# Substitutions in a minibinder against a NERD domain-containing protein

The starting design is a 92-residue minibinder that lays its first two helices against a NERD domain-containing protein from a Flavobacteriales bacterium. Every structure and binding outcome here is computed, and none is measured.

Target sequence: MLTAPDIAWHMRLFAQHLGHQWITPNVAYYAWESDLLTVTREGFVCEVEIKVSRNDLRNDLLKPKHSQGMLLNGAFQEKPEGVRPTSSEARELDRHARGEVTCRRPNYFCFAMPCDVYRKPQPMPLPPYAGVYTVDDEGRVFEEKRPIQLHGARITTDDLLDLARRIHHRYWNELRRNGRG

Starting design: SSEEDLEFLDKLAKNFIKGLKKMRERGIPDDEIARVAEMLMQHLEELAGNDVGLLKALLEVLENSGYPKESKAGKVIQRSIKRVKQRIKENS

A model of the two together, with the target as the first chain:
Amino acid sequence: MLTAPDIAWHMRLFAQHLGHQWITPNVAYYAWESDLLTVTREGFVCEVEIKVSRNDLRNDLLKPKHSQGMLLNGAFQEKPEGVRPTSSEARELDRHARGEVTCRRPNYFCFAMPCDVYRKPQPMPLPPYAGVYTVDDEGRVFEEKRPIQLHGARITTDDLLDLARRIHHRYWNELRRNGRG
Amino acid sequence: SSEEDLEFLDKLAKNFIKGLKKMRERGIPDDEIARVAEMLMQHLEELAGNDVGLLKALLEVLENSGYPKESKAGKVIQRSIKRVKQRIKENS
Repeated sequence: MLTAPDIAWHMRLFAQHLGHQWITPNVAYYAWESDLLTVTREGFVCEVEIKVSRNDLRNDLLKPKHSQGMLLNGAFQEKPEGVRPTSSEARELDRHARGEVTCRRPNYFCFAMPCDVYRKPQPMPLPPYAGVYTVDDEGRVFEEKRPIQLHGARITTDDLLDLARRIHHRYWNELRRNGRG
Repeated sequence: SSEEDLEFLDKLAKNFIKGLKKMRERGIPDDEIARVAEMLMQHLEELAGNDVGLLKALLEVLENSGYPKESKAGKVIQRSIKRVKQRIKENS
């Protein structure tokens, strides 16, 4: 049985094969944590969320990102009690207040799951925009459903710098935890 | 319909209505909200299918949405209500 780490590994290799850049696992770049973020050569951001059961998928669909952030802008997403906007989100809200067009969400969103989770007679309860990748026991990746493009804005240099800062902090945190890298 | 399915659909529908209201609060153009609403209503109707229990649960959420009925997005919700009511009659 494929585990979430197995699927994550195969999806990372798949993204590398497609020539995606900035392939970043487990990153809190938007108002939510993403299992995998990648950037296409054209500058489009792809988010992949890994699910290993249909119940896990139903629970994911109830998250605010699928009714708020993914549909309009993550910076406007309602936060849990006591959670304040990040510096990035605050800048986004400020730009919006000035009338600037902003997009704080991926261009594409997909679930990745084992083949046998998806390939069943019962319909899969997916967010309307979501694509689907499946992974077999041999690590082969299949595109079962193509995602809808949520918006056409390419990732900016400032957005890339924000992503790079998160990767940098994570890299140093890993070095600290494991001694020398 | 199981109690788990009813609870899931109820929560999902409420989340979608909340999302549409948030879009309006943030000044998103009504025609843009209407396009999103159409996609979300279609999805909820598909999940409810022909199950009268699920359809009734969905209807309750939509009728109590509080979204301005005269707006384009509000009219999308009202059209969904009509389709759901018709489907309940057809399956009762």

On binder helix 1, D5 forms a salt bridge with target R58, while F8, K11, L12 and N15 gather around target L62. Farther along, F16 meets target S67, K18 and K22 meet target E78, and M23 and R26 rest on target L72 and F76, respectively. Helix 2 sets V36 and L40 against target L71, and M39, H43 and L47 against the target's proline-rich loop, P125 to P128.

Each mutant is built on and compared with the incumbent, the best design so far. Substitutions carry forward only when a mutant takes its place.

## F8V

With F8V, predicted binding is much weaker. The phenylalanine on helix 1 lies against target R58 and L62, whereas the valine mutant cannot be placed reliably on the target. A short, branched side chain probably cannot cover the same surface.

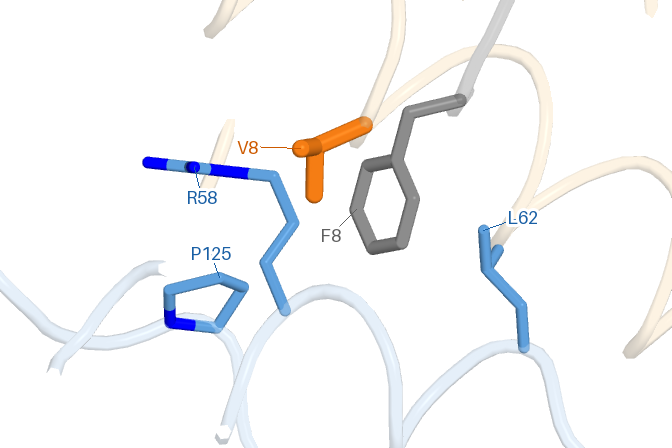
F8V beside target R58, L62 and P125, with the old side chain in gray, the new one in orange and target residues in blue. These views use one predicted model apiece and draw its polar contacts as dashes; the text goes by what most predictions agree on, which may be fewer bonds.

## F8L/F16I/M39S

F8L/F16I/M39S is predicted to impair binding severely. It replaces the rings facing target R58, L62 and S67, and shortens the side chain on target P128. No dependable pose emerges. Lost nonpolar surface is a plausible cause, but each substitution's share is unknown.

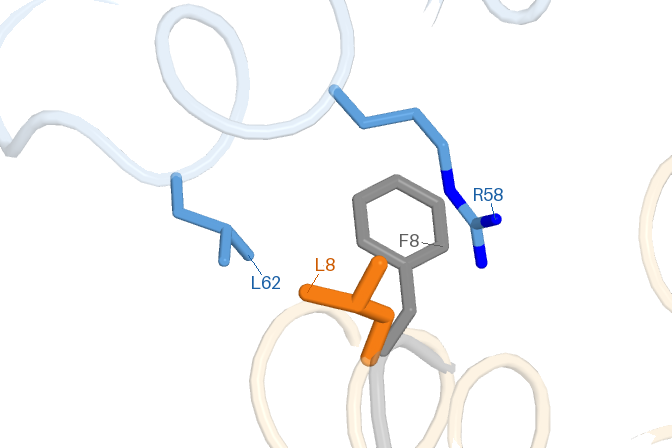
F8L laid onto the earlier design's pose, near target R58 and L62.

## K11R

K11R leaves predicted binding essentially unchanged. Lysine and arginine both lean from helix 1 onto target L62, and their similar charge and long aliphatic stems seem to serve equally well. The starting design remains the incumbent.

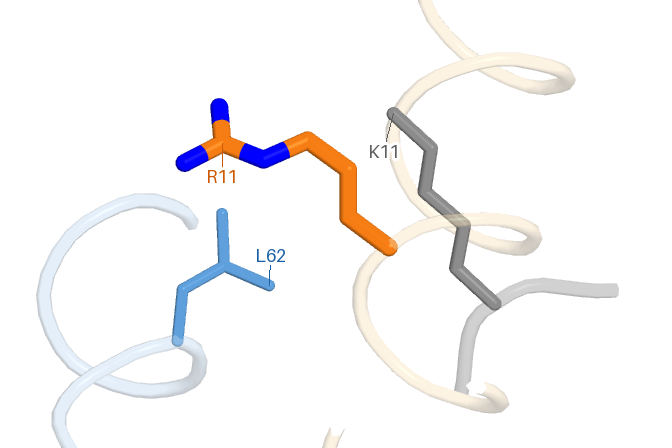
K11R next to target L62.

## K11Y/M23F/M39L

Predicted binding is far weaker for K11Y/M23F/M39L. The original side chains touch target L62, L72 and P128, respectively, but the mutant's placement is too uncertain to assign contacts. Rings and a branched chain may adapt less readily than the flexible residues they replace, though no single substitution can be blamed.

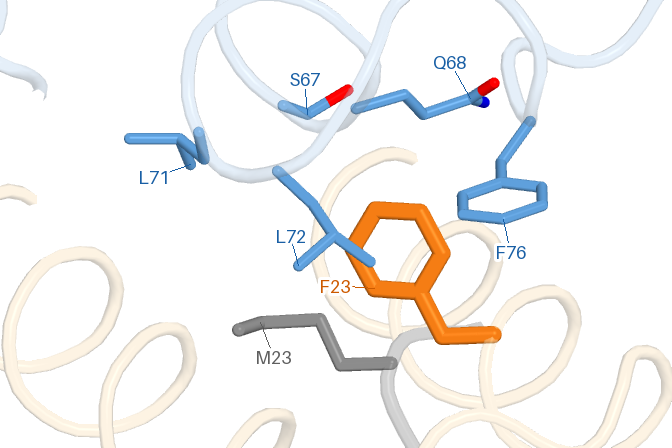
M23F among target S67, Q68, L71, L72 and F76.

## E4R/D5K/R26H

The E4R/D5K/R26H mutant has weaker predicted binding. Early in helix 1, K5 loses the salt bridge to target R58, and R4 hydrogen-bonds to target N55 but brings positive charge close to R58. H26 stays on target F76 without the backbone hydrogen bond to target H96, while binder I28 picks up target L72. Charge repulsion is a reasonable explanation, although it is not separated from the change at position 26.

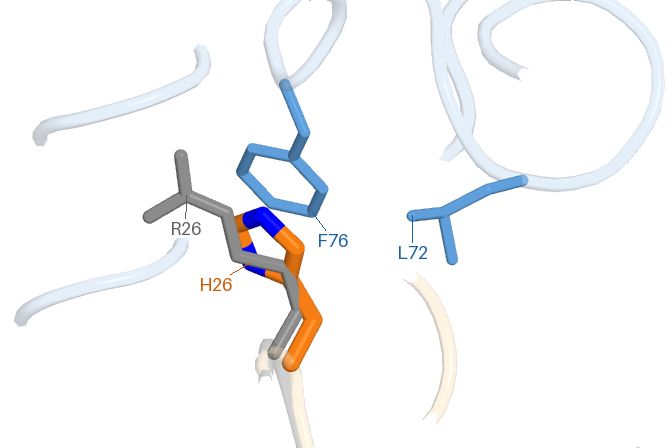
R26H with target L72 and F76.

## N15E/R26L/V36L

Together, N15E/R26L/V36L are predicted to impair binding. Binder position 15 trades a hydrogen bond to the target L62 backbone for one to S67, and L36 loses steady contact with target L71. L26 preserves the contacts with target F76 and H96, and binder I28 gains target L72. The lost contacts point tentatively to positions 15 and 36.

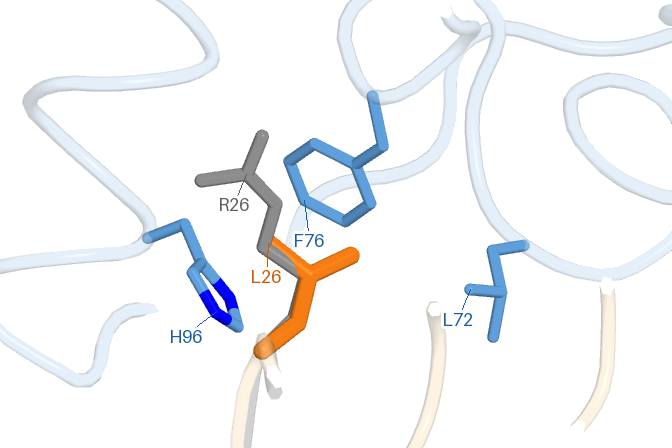
R26L near target L72, F76 and H96.

## F16H/M23I/H43Q

With F16H/M23I/H43Q, predicted binding is stronger, and this mutant becomes the incumbent. H16 keeps a ring against target S67 and adds a hydrogen bond, chemistry that suits a serine neighbor. I23 holds methionine's place on target L72.

On helix 2, Q43 retains target P128 but gives up the packing and backbone hydrogen bond at target L126. Binder R26 also loses its bond to target H96. The new bond to S67 may outweigh these losses, but the three substitutions are only assessed together.

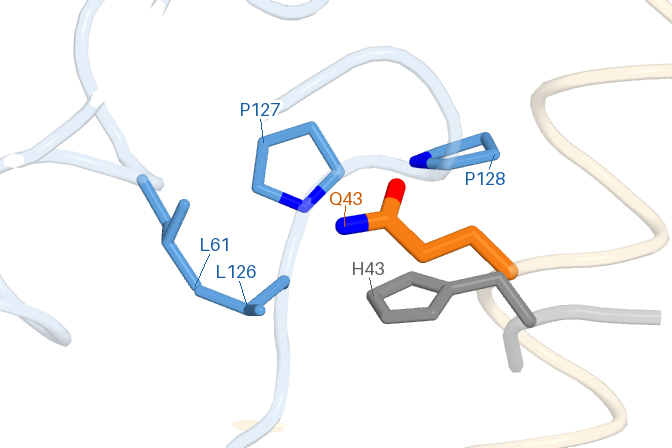
H43Q beside target L61, L126, P127 and P128.

## G19S/V36L/L40F

G19S/V36L/L40F weakens predicted binding. S19 on helix 1 settles on target S67, which glycine only grazes. On helix 2, L36 and F40 keep target L71 and extend to L72 and S67, respectively. These added contacts do not explain the decline, though the extra bulk may crowd the target helix.

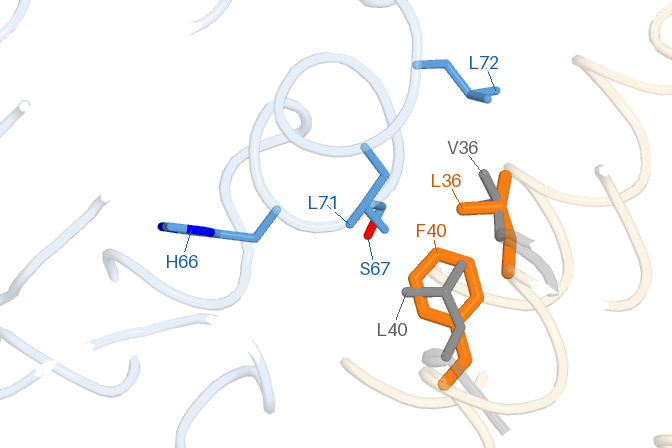
L40F and V36L facing target H66, S67, L71 and L72.

## L12I/N15Y/M39K

For L12I/N15Y/M39K, predicted binding is much weaker. I12 still touches target L61 and L62. Y15 spreads over target L62, K63 and P64 but lacks asparagine's hydrogen bond to the backbone, and K39 keeps target L71 while leaving P128. Binder F8 also loses target P125, and H16 its bond to target S67. Broader packing appears not to repay these combined losses.

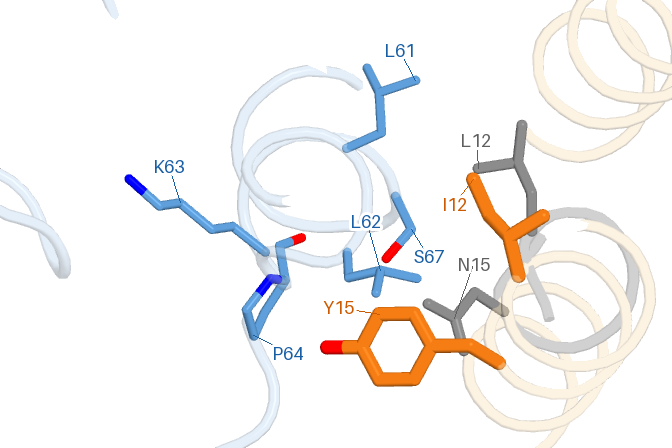
N15Y and L12I with target L61, L62, K63, P64 and S67.

## L40A

L40A makes little difference to predicted binding, so the incumbent stands. Alanine has no lasting contact with target L71, and the binder also loses the H16 bond to target S67 and the F8 contact with target P125. Meanwhile binder Q42 takes over target P128 from Q43, which hydrogen-bonds to the target P125 backbone. The gains may offset the losses, or the leucine may contribute little.

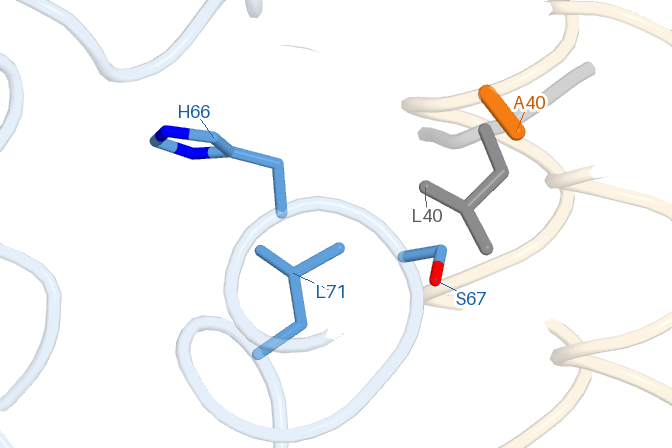
L40A opposite target H66, S67 and L71.

## H16E

H16E is predicted to impair binding. Histidine both packs against and hydrogen-bonds to target S67, whereas glutamate hardly reaches it. The salt bridge from binder K18 to target E78 also disappears. Polarity alone seems insufficient here, and the ring's shape or the absence of negative charge probably matters.

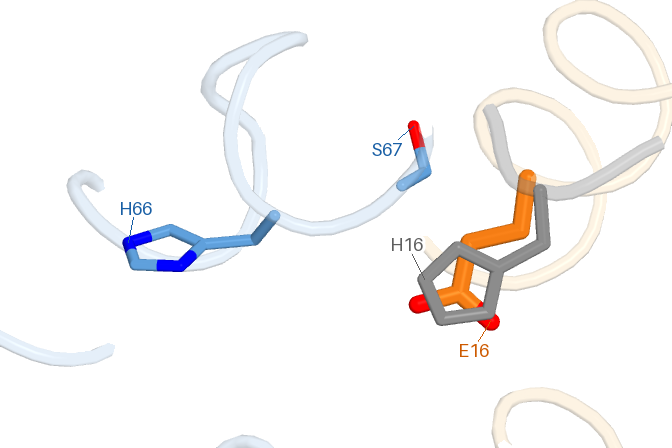
H16E near target H66 and S67.

## F8I

Predicted binding is weaker with F8I. In the incumbent, F8 spans target R58, L61, L62 and P125, while isoleucine reaches only R58. Taken with F8V, this suggests that the site needs the breadth of an aromatic ring as well as hydrophobicity.

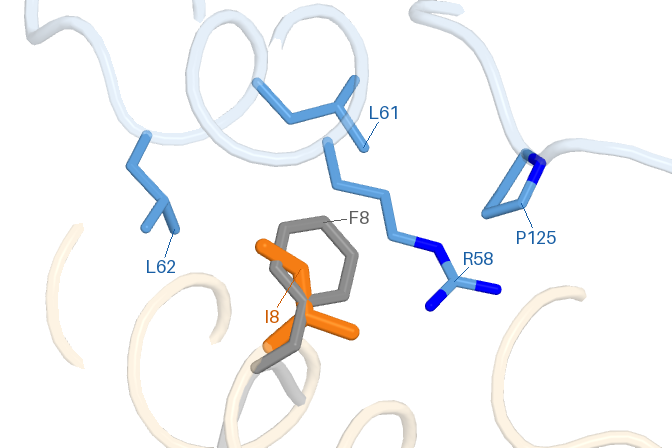
F8I among target R58, L61, L62 and P125.

## L12W/V36M/Q43L

L12W/V36M/Q43L is predicted to impair binding greatly. W12 keeps target L61 and L62 and reaches on to P125 and L126, while M36 and L43 retain target L71 and P128, respectively. However, the binder moves on the target: K22 gains target Q68, H16 loses its bond to target S67, and L40 leaves target L71. The bulky tryptophan may push the binder out of position, although it is not tested alone.

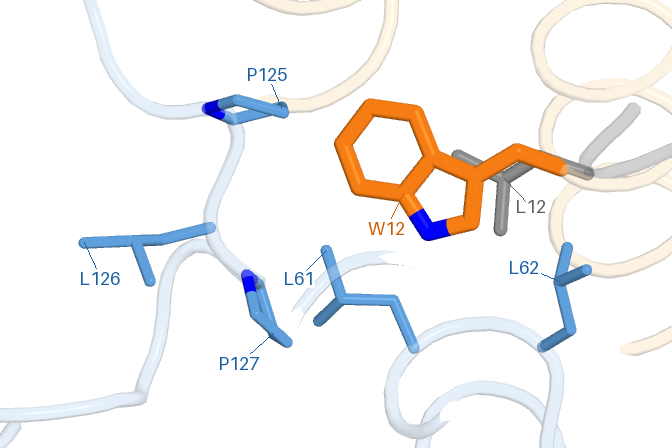
L12W with target L61, L62, P125, L126 and P127.

## Q43H

Q43H is predicted to improve binding and gives a new incumbent. Glutamine touches only target P128. Histidine, the starting residue at this position, lies along the target loop from P125 through P128 and hydrogen-bonds to the P125 backbone. Binder Q42 and E46 gain target P128 and P125, respectively, as F8 lets go of P125. A flat ring with polar nitrogens plausibly suits a loop that offers both proline rings and accessible backbone.

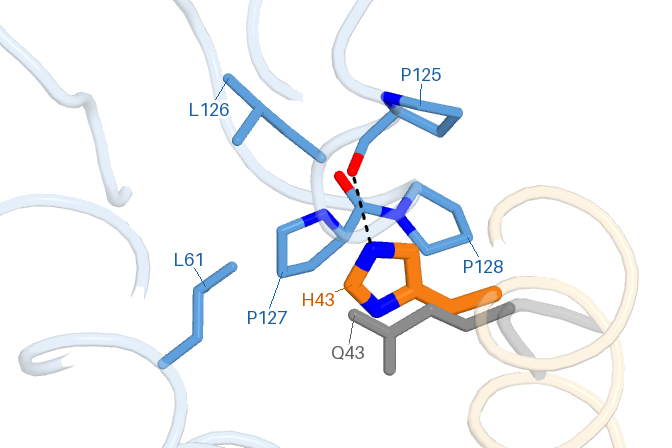
Q43H beside target L61 and the loop from P125 to P128.

## K22E

Predicted binding holds about level with K22E, which is not carried forward. Lysine on helix 1 rests against target E78. Glutamate hydrogen-bonds to target Q68 but puts like charge near E78, and the binder's K18 salt bridge is lost. Binder I23 and L40 add target Q68 and S67, respectively, and M39 exchanges target Y129 for L71. The new contacts may balance the electrostatic cost.

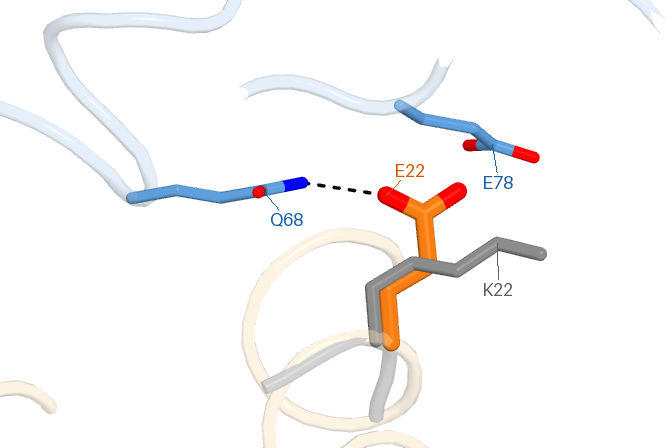
K22E with target Q68 and E78.

## Q42Y

Q42Y has no appreciable effect on predicted binding, and the incumbent stays. Either side chain reaches from helix 2 to target P128, and binder I23 adds a contact with target Q68. Aromatic rings often pair well with proline, but this one brings no evident advantage.

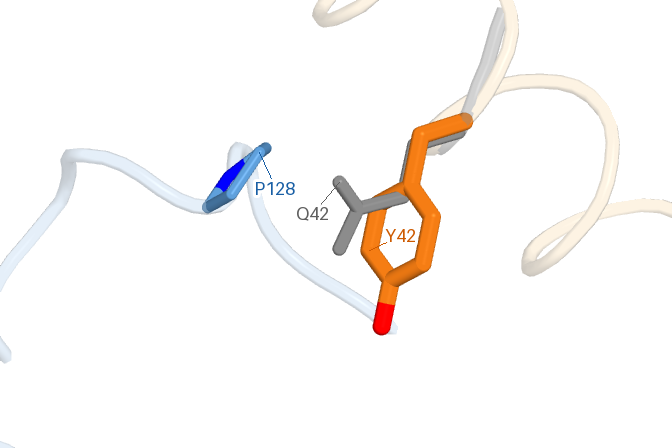
Q42Y next to target P128.

## L40G

With L40G, predicted binding is about the same, so leucine is retained. Glycine makes no stable target contact. Binder V36 also leaves target L71, I28 leaves target L72, and H16 loses its bond to target S67. In exchange, binder I23 reaches target Q68 and L71, and R26 reaches target L72. As with L40A, other residues appear able to compensate.

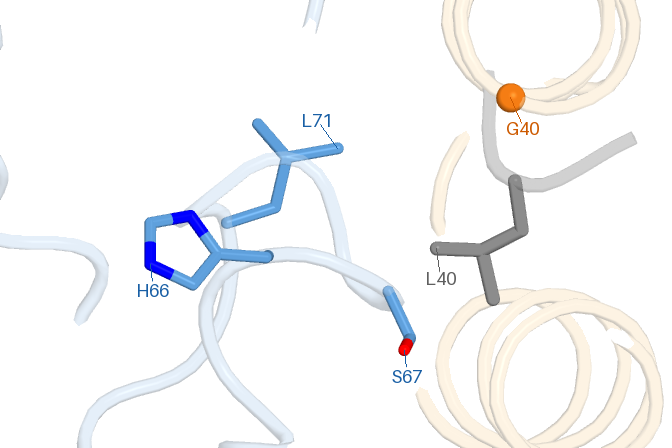
L40G opposite target H66, S67 and L71.

## The final design and what the target favors

The best design overall is the incumbent established by Q43H: SSEEDLEFLDKLAKNHIKGLKKIRERGIPDDEIARVAEMLMQHLEELAGNDVGLLKALLEVLENSGYPKESKAGKVIQRSIKRVKQRIKENS

It differs from the start by F16H/M23I, since position 43 returns to histidine. Its predicted binding is much stronger than the start's, and its interface is modelled with confidence. Neither retained substitution is tested alone against the start, so the gain belongs to the pair.

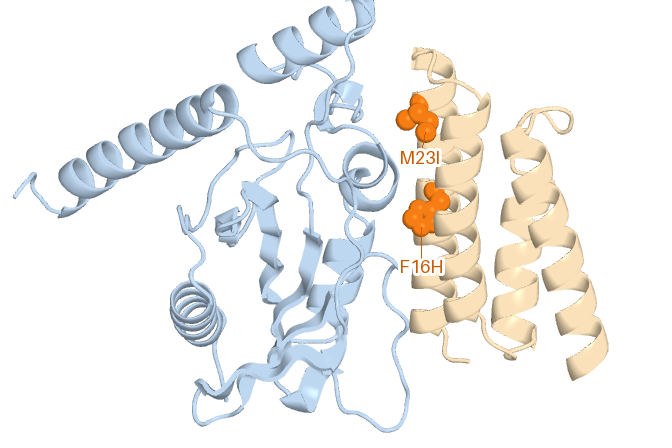
The final complex, with the target in pale blue, the binder in pale orange and side chains that differ from the start as orange spheres.

The predictions most clearly favor rings at three binder positions: phenylalanine at 8 over target R58, L61 and L62, histidine at 16 against target S67, and histidine at 43 along the target's proline-rich loop. Evidence from combined substitutions is less direct. It supports an acid at binder position 5 facing target R58, leucine at 12 and asparagine at 15 by target L62, and moderately sized nonpolar residues at 23, 36 and 39 for target L72, L71 and P128.

Binder positions 11, 22, 40 and 42 tolerate the single substitutions tried without a predicted gain. The predictions argue against smaller aliphatic residues at 8, glutamate at 16 and glutamine at 43. More tentatively, they disfavor positive charge near target R58 and added bulk at binder positions 12, 15, 19, 36 and 40, where mutants can touch more of the target and still have weaker predicted binding.